Engineer: The target is a helix-turn-helix transcriptional regulator from Mammaliicoccus sciuri: MSDISKRNEILKNKRERALMSQTDVSIKLNISLTSYSQKERGRRDFTESEMKALAKMFNCTLNDLFWEEKVHAEV

The starting antibody Fv, with heavy (HC) and light (LC) chains each numbered sequentially, is: VH: EVQLQQSGAELVRAGSSVKMSCKASGYTFTNHGMNWVKQRPGQGLEWIGYINPRFGIIKYNEKFKGKTTLTVDKSSSTAYMQLRSLTSEDSAVYFCARNIGRGPGDVMDYWGQGTTLTVSS VL: DISMTQGTSSLSARLGDRVTISCRASQDIDNDLNWYQQKPDGTVSLLIYYTSNLQSGVPSRFSGSGSGTDYSLTISTLEQEDIATYFCQQRDNFPFTFGGGTKLEIK

Predicted structure:
Amino acid sequence: MSDISKRNEILKNKRERALMSQTDVSIKLNISLTSYSQKERGRRDFTESEMKALAKMFNCTLNDLFWEEKVHAEV
Amino acid sequence: EVQLQQSGAELVRAGSSVKMSCKASGYTFTNHGMNWVKQRPGQGLEWIGYINPRFGIIKYNEKFKGKTTLTVDKSSSTAYMQLRSLTSEDSAVYFCARNIGRGPGDVMDYWGQGTTLTVSS
Amino acid sequence: DISMTQGTSSLSARLGDRVTISCRASQDIDNDLNWYQQKPDGTVSLLIYYTSNLQSGVPSRFSGSGSGTDYSLTISTLEQEDIATYFCQQRDNFPFTFGGGTKLEIK
């Protein structure tokens, strides 16, 4: 499983634990249901404004949801 | 098991308003959104809108936005739809249908039995 | 709005026949296509979601296929209880729209 797959699971888990459907999030982001579904699955990228809205929606940081930094490679 | 029990048939005068109900049982009402659908005789199904009872998130089909108001009562596990300024075009069967996740998308998995509305002049 | 067209409004078939009901979207809906069954008493139930996934409790004689704009529902061996009207629905974008329905009858 790739690192992209792990990051997609983080958002999905946050949404499901919040008891929000993809319909709910798509309405709050003002995007189509298919657009949200594809972005949550990693098939399309979120815009910066969408990422900020998701972080606010789930009361976390952009890094909590989206950041993929290779910390070990730097240190 | 999961049941959506809708209110009984309505016969109302043109120009008036009506409020119909959809009582949920067999699941936690606030965990799922609710869709509303209109069916006129000889015409297909039209999606009216959606409400999430936990967060108050609402989306209307623009065709119905000035006609309808969707609300919920969490304490009674009941969703409501109000139709205003009734005309003969509003005579139809109205369904509520539970929204549930089936990643990659959501579906309407359980439907109420329908409420028949007849608008008289 | 995305329009959904079911090319046949009424279809007659014999018990045991293979029946296929078509549905066409006015644009690519990325397989976000559901099928619903409405029995003669008005009862509506979900059959198939996201083109080809059977809802729990739906007999395996039902199947769905398609992609892009063209989708179909197939009943491999028609049974008496399958007398109903079948609706497709897209959930690609709001408003969620339905096809006009296909009424299936036994001849």
């Amino acid at each position: 499983m790739s690192d992209i797959s792990k990051r997609n699971e983080i958002l999905k888990n946050k949404r499901e634990r919040a008891l929000m459907s993809q319909t709910d999030v798509s309405i709050k982001l003002n995007i189509s249901l298919t657009s949200y579904s594809q972005k949550e699955r990693g098939r399309r990228d979120f815009t910066e404004s969408e990422m900020k809205a998701l972080a606010k929606m789930f009361n976390c940081t952009l890094n909590d949801l989206f950041w993929e930094e290779k910390v070990h490679a730097e240190v | 098991e999961v049941q959506l029990q809708q209110s009984g048939a309505e016969l109302v005068r043109a120009g008036s308003s009506v409020k119909m109900s959809c009582k949920a049982s067999g699941y936690t009402f606030t965990n799922h959104g609710m869709n509303w659908v209109k069916q006129r005789p000889g015409q297909g199904l039209e999606w009216i809108g959606y409400i999430n009872p936990r967060f108050g998130i609402i989306k209307y089909n623009e065709k119905f936005k000035g006609k309808t108001t969707l609300t919920v009562d969490k304490s009674s596990s009941t969703a409501y739809m109000q139709l205003r300024s009734l005309t003969s075009e509003d005579s139809a069967v109205y369904f509520c249908a539970r929204n549930i996740g089936r990643g990659p998308g959501d579906v309407m998995d359980y439907w109420g039995q329908g409420t028949t509305l007849t608008v008289s002049s | 709005d995305i329009s959904m067209t079911q090319g046949t409004s009424s279809l007659s078939a014999r018990l045991g026949d293979r029946v296929t009901i078509s549905c066409r979207a006015s644009q690519d809906i990325d397989n976000d296509l559901n099928w619903y069954q409405q029995k003669p008493d008005g009862t509506v139930s979900l059959l198939i979601y996201y083109t080809s996934n059977l809802q729990s409790g739906v007999p395996s004689r039902f199947s769905g296929s398609g992609s892009g704009t063209d989708y179909s529902l197939t009943i491999s061996t028609l049974e008496q209880e399958d007398i109903a009207t079948y609706f497709c629905q897209q959930r690609d974008n709001f408003p969620f729209t339905f096809g006009g329905g296909t009424k299936l009858e036994i001849k």

Analyst: All structures and binding changes here come from a computational model, not from measurement.

Engineer: What does HC K59L with LC Y50R/D92E do?

Analyst: It is predicted to impair binding. HC L59 lies against target I27 as the lysine does, but LC R50 brings a positive charge near target R41. The longer LC E92 keeps the backbone hydrogen bond to target T34 and loses the side-chain one. Either change could contribute.

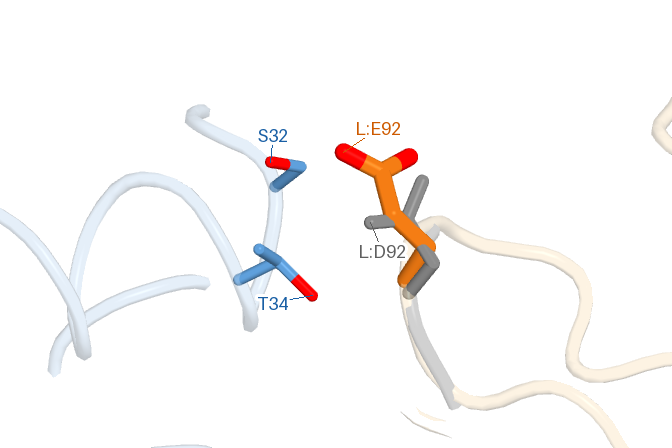
LC D92E beside target S32 and T34, with the old side chain gray, the new one orange and target residues blue. Throughout, dashed lines are the polar contacts of just the one model drawn; the text counts only contacts that most of the models share.

Engineer: And HC I57K/K59E with LC D30T?

Analyst: That is a far poorer predicted binder, with no reliable placement on the target. In the parent sequence, HC I57 rests on target D24, I27 and K28, HC K59 touches target I27, and LC D30 hydrogen-bonds to target Q38. A lysine may suit that partly hydrophobic, lysine-bearing patch badly, but the new contacts are unknown.

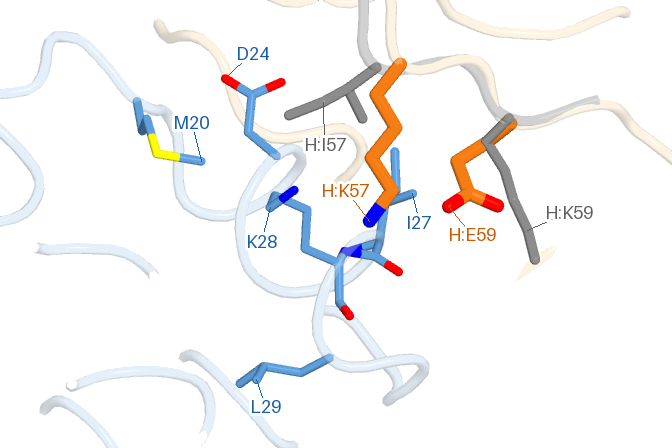
HC I57K/K59E overlaid on the parent's pose, near target D24, I27 and K28.

Engineer: What about HC G101D in CDR-H3?

Analyst: Predicted binding is essentially unchanged. Glycine has no stable contact, whereas aspartate forms a salt bridge with target R15 and a hydrogen bond to target Q22. It also approaches the negatively charged target E16, which may offset the gain.

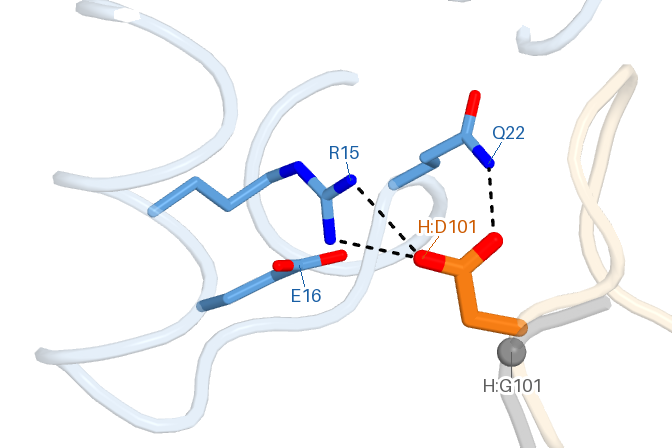
HC G101D with target R15, E16 and Q22.

Engineer: How does LC R91M in CDR-L3 fare?

Analyst: It is neutral in silico. Arginine's hydrogen bond to target T23 goes, and methionine only grazes target L33, so that bond seems dispensable.

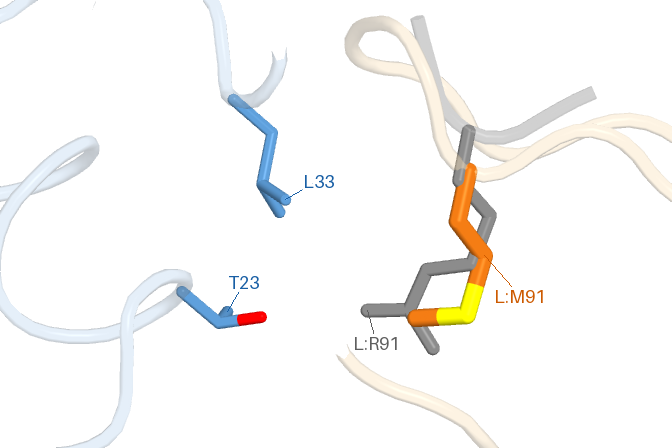
LC R91M with target T23 and L33.

Engineer: And LC D32Q in CDR-L1?

Analyst: This mutation is predicted to improve binding, and the variant becomes the parent sequence. Aspartate brushes target L33 and T34, and the longer, uncharged glutamine also reaches target S37, just as lightly. LC D92 and F96 lose some packing, so the contacts don't explain the gain.

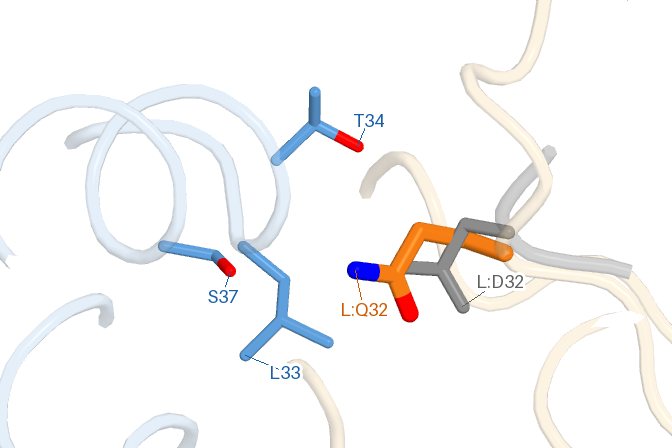
LC D32Q with target L33, T34 and S37.

Engineer: What comes of HC N99Q/G105F with LC Y50R?

Analyst: The variant underperforms in silico. HC Q99 gains a hydrogen bond to target T23, but LC R91 loses its own, and HC D106 loses one to target S21. HC F105 finds no lasting contact where glycine skims target Q22, and LC R50 again sits near the like charge of target R41.

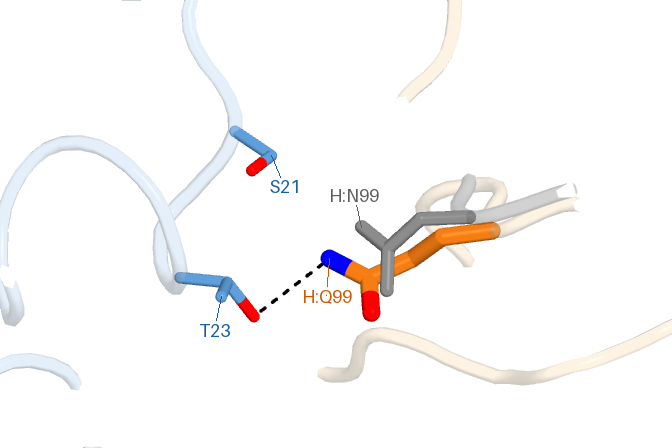
HC N99Q with target S21 and T23.

Engineer: What about HC F55Y/G101D/G105T?

Analyst: It is predicted to bind more tightly and becomes the new parent sequence, retaining LC D32Q. In CDR-H2, HC Y55 keeps phenylalanine's packing on target M20 and adds a hydrogen bond to the backbone of target A18, presumably through its hydroxyl. HC D101 pairs with target R15, and the HC T105 backbone bonds to target Q22, though LC D30 loses a salt bridge with target R41. HC G101D alone is neutral, so the other mutations or the combination probably matter.

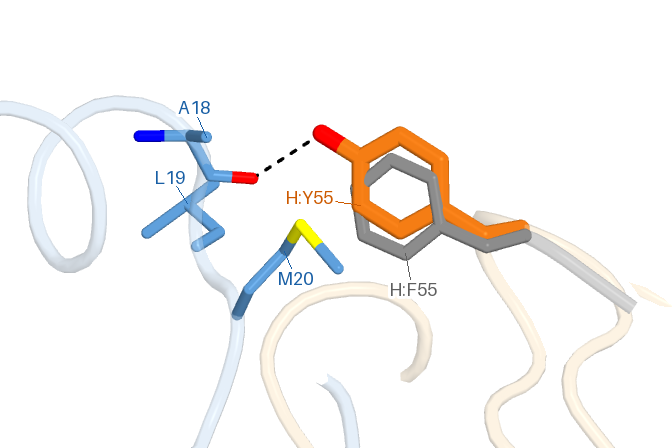
HC F55Y with target A18, L19 and M20.

Engineer: What happens with LC Q32R?

Analyst: Predicted binding barely moves, so glutamine stays. Arginine turns light contacts into hydrogen bonds with target T34 and S37, but HC D106 and LC R91 each lose a bond to target T23. The trade appears even.

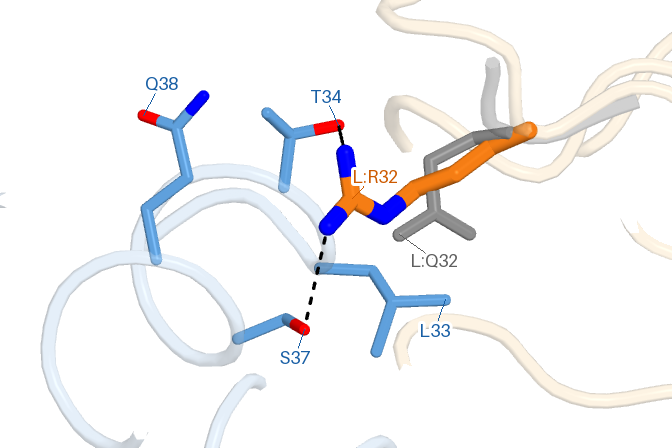
LC Q32R with target L33, T34, S37 and Q38.

Engineer: And LC D92P?

Analyst: It is computed to be strongly unfavorable. Backbone bonds to target L33 and T34 persist, but proline cannot replace aspartate's side-chain hydrogen bond to target T34. HC D101 and T105 also lose their bonds to target Q22, suggesting the disturbance spreads.

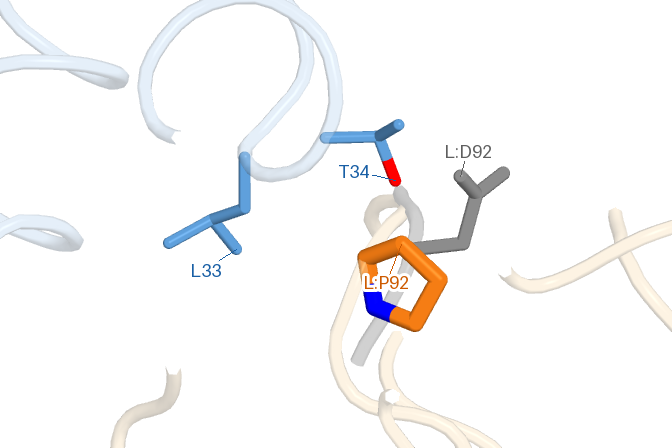
LC D92P with target L33 and T34.

Engineer: How about HC Y50I/I57F/D101Y?

Analyst: That variant is predicted to bind much more weakly. HC Y50 hydrogen-bonds to target S21 and D24 and packs against target T23, D24 and I27, while isoleucine hardly reaches the surface. HC F57 adds contact with target M20, and HC Y101 swaps the salt bridge for packing on target K12, R15 and Q22. The added packing apparently cannot replace the lost polar contacts.

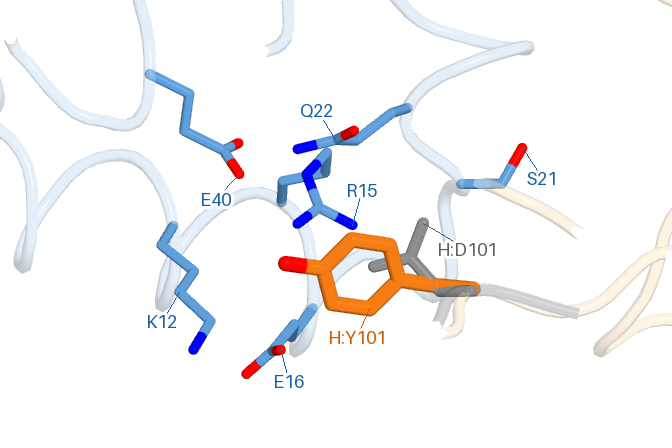
HC D101Y with target K12, R15, E16 and Q22.

Engineer: What does LC D92L/N93D/F96L do?

Analyst: It is a poorer predicted binder. LC L92 loses the side-chain bond to target T34 and the backbone bond to target L33. LC D93 lies against target S32 as asparagine does, while the smaller LC L96 retains little of phenylalanine's contact with target L33.

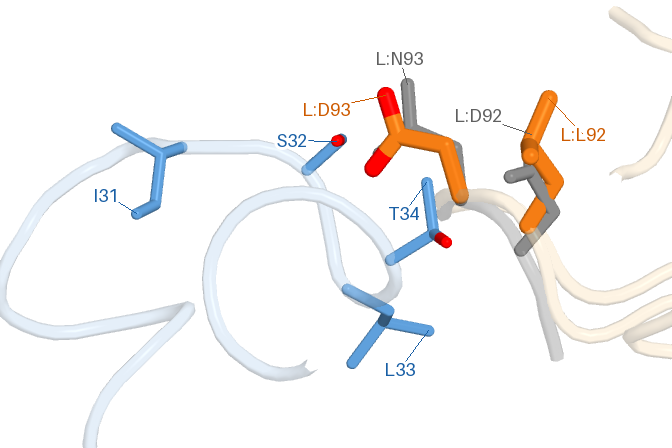
LC D92L/N93D with target S32, L33 and T34.

Engineer: And LC R91L?

Analyst: The prediction is about level with the parent sequence, which stays. Leucine gives up the hydrogen bond to target T23 and packs against the hydrophobic target L33. As with methionine, the position seems tolerant.

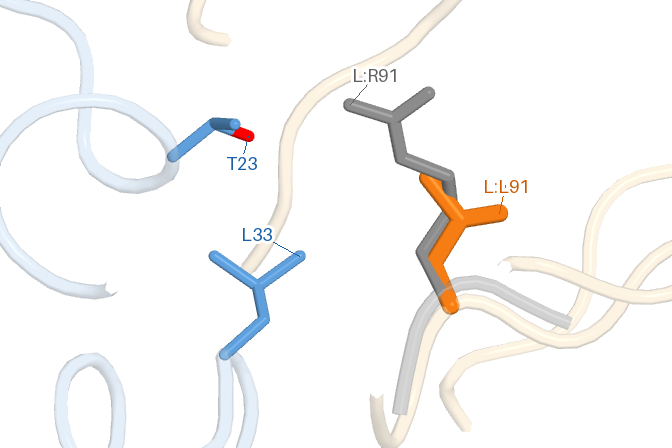
LC R91L with target T23 and L33.

Engineer: What about LC D92L by itself?

Analyst: It is predicted to impair binding severely. Leucine packs against target T34 but cannot accept a side-chain hydrogen bond, and the backbone bond to target L33 goes too. With proline, this points to aspartate's carboxylate as an anchor. The contacts leave unclear why the penalty is milder alongside LC N93D/F96L.

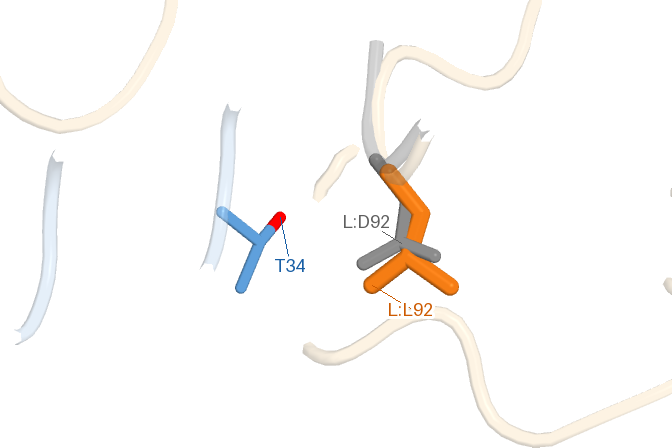
LC D92L with target T34.

Engineer: And HC P104Q with LC R91W/D92L?

Analyst: This underperforms by a wide margin in silico. HC Q104 still touches target R41 but loses the backbone bond to target S37. LC W91 leaves target T23 to lie on target L33, and LC L92 makes no hydrogen bonds to the target. LC D92L alone carries a large predicted penalty, so the other two are hard to judge.

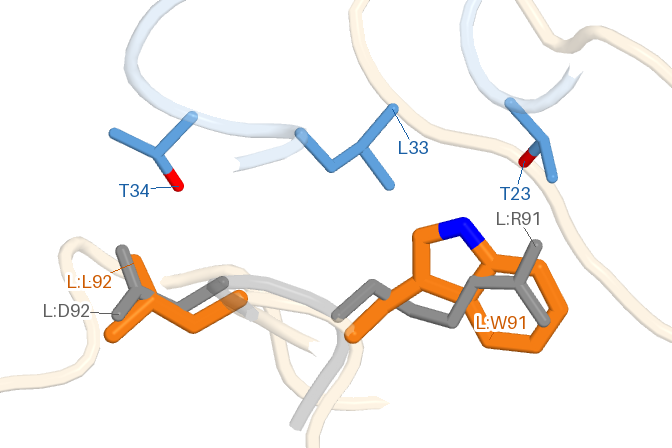
LC R91W/D92L with target T23, L33 and T34.

Engineer: How does HC Y50F/D101E/G103D fare?

Analyst: It is a much poorer predicted binder. Without the hydroxyl, HC F50 loses the bonds to target S21 and D24 and makes no stable contact. HC E101 keeps the salt bridge to target R15, but positions HC 101, 103 and 105 all lose their bonds to target Q22. Either region could account for the drop.

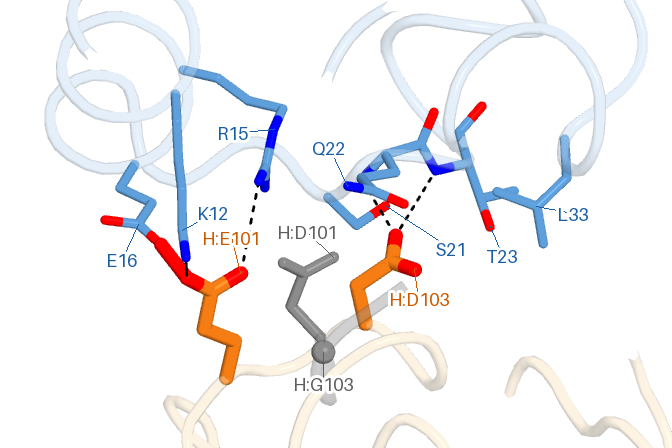
HC D101E/G103D with target R15, E16 and Q22.

Engineer: What about HC T105Y with LC N93H/F96K?

Analyst: The combination is computed to be highly unfavorable. HC Y105 loses the backbone bond to target Q22 and, like phenylalanine there, finds no lasting contact. LC H93 still touches target S32, but the charged LC K96 only grazes target L33, probably a poor substitute for an aromatic ring beside leucine.

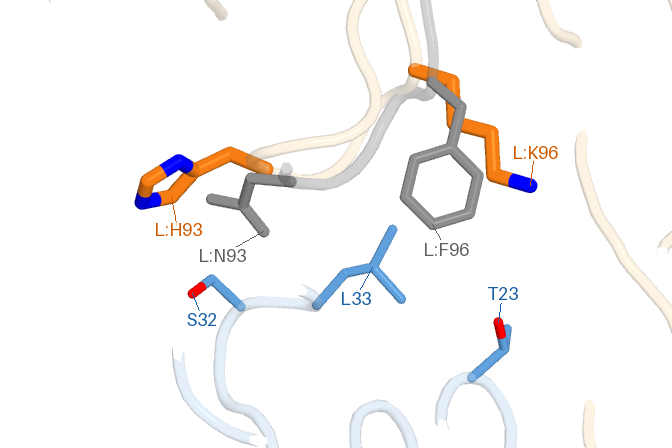
LC N93H/F96K with target T23, S32 and L33.

Engineer: Which sequence comes out best overall?

Analyst: The one carrying HC F55Y/G101D/G105T and LC D32Q, a far better predicted binder than the start, with a confidently modelled interface: VH: EVQLQQSGAELVRAGSSVKMSCKASGYTFTNHGMNWVKQRPGQGLEWIGYINPRYGIIKYNEKFKGKTTLTVDKSSSTAYMQLRSLTSEDSAVYFCARNIDRGPTDVMDYWGQGTTLTVSS VL: DISMTQGTSSLSARLGDRVTISCRASQDIDNQLNWYQQKPDGTVSLLIYYTSNLQSGVPSRFSGSGSGTDYSLTISTLEQEDIATYFCQQRDNFPFTFGGGTKLEIK

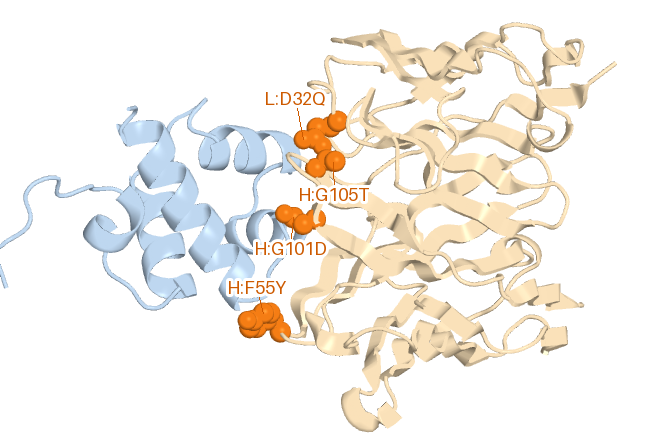
The final complex, with the target pale blue, the binder pale orange and the mutated side chains as orange spheres.

Engineer: So what does this target want from a binder?

Analyst: The predictions favor well-placed hydrogen bonds supported by packing. The clearest case is aspartate at LC 92, bonding to target T34. Evidence from combined mutations supports tyrosine at HC 50 for target S21 and D24, isoleucine at HC 57 over target I27, and phenylalanine at LC 96 against target L33.

They also favor glutamine over aspartate at LC 32, where arginine does about as well as glutamine. Tyrosine at HC 55 by target A18, aspartate at HC 101 by target R15 and threonine at HC 105 by target Q22 are favored as a set. LC 91 accepts arginine, methionine or leucine.

The predictions argue against replacing LC D92 and, less certainly, against aromatics at HC 105, arginine at LC 50 near target R41, and lysine at HC 57 or LC 96.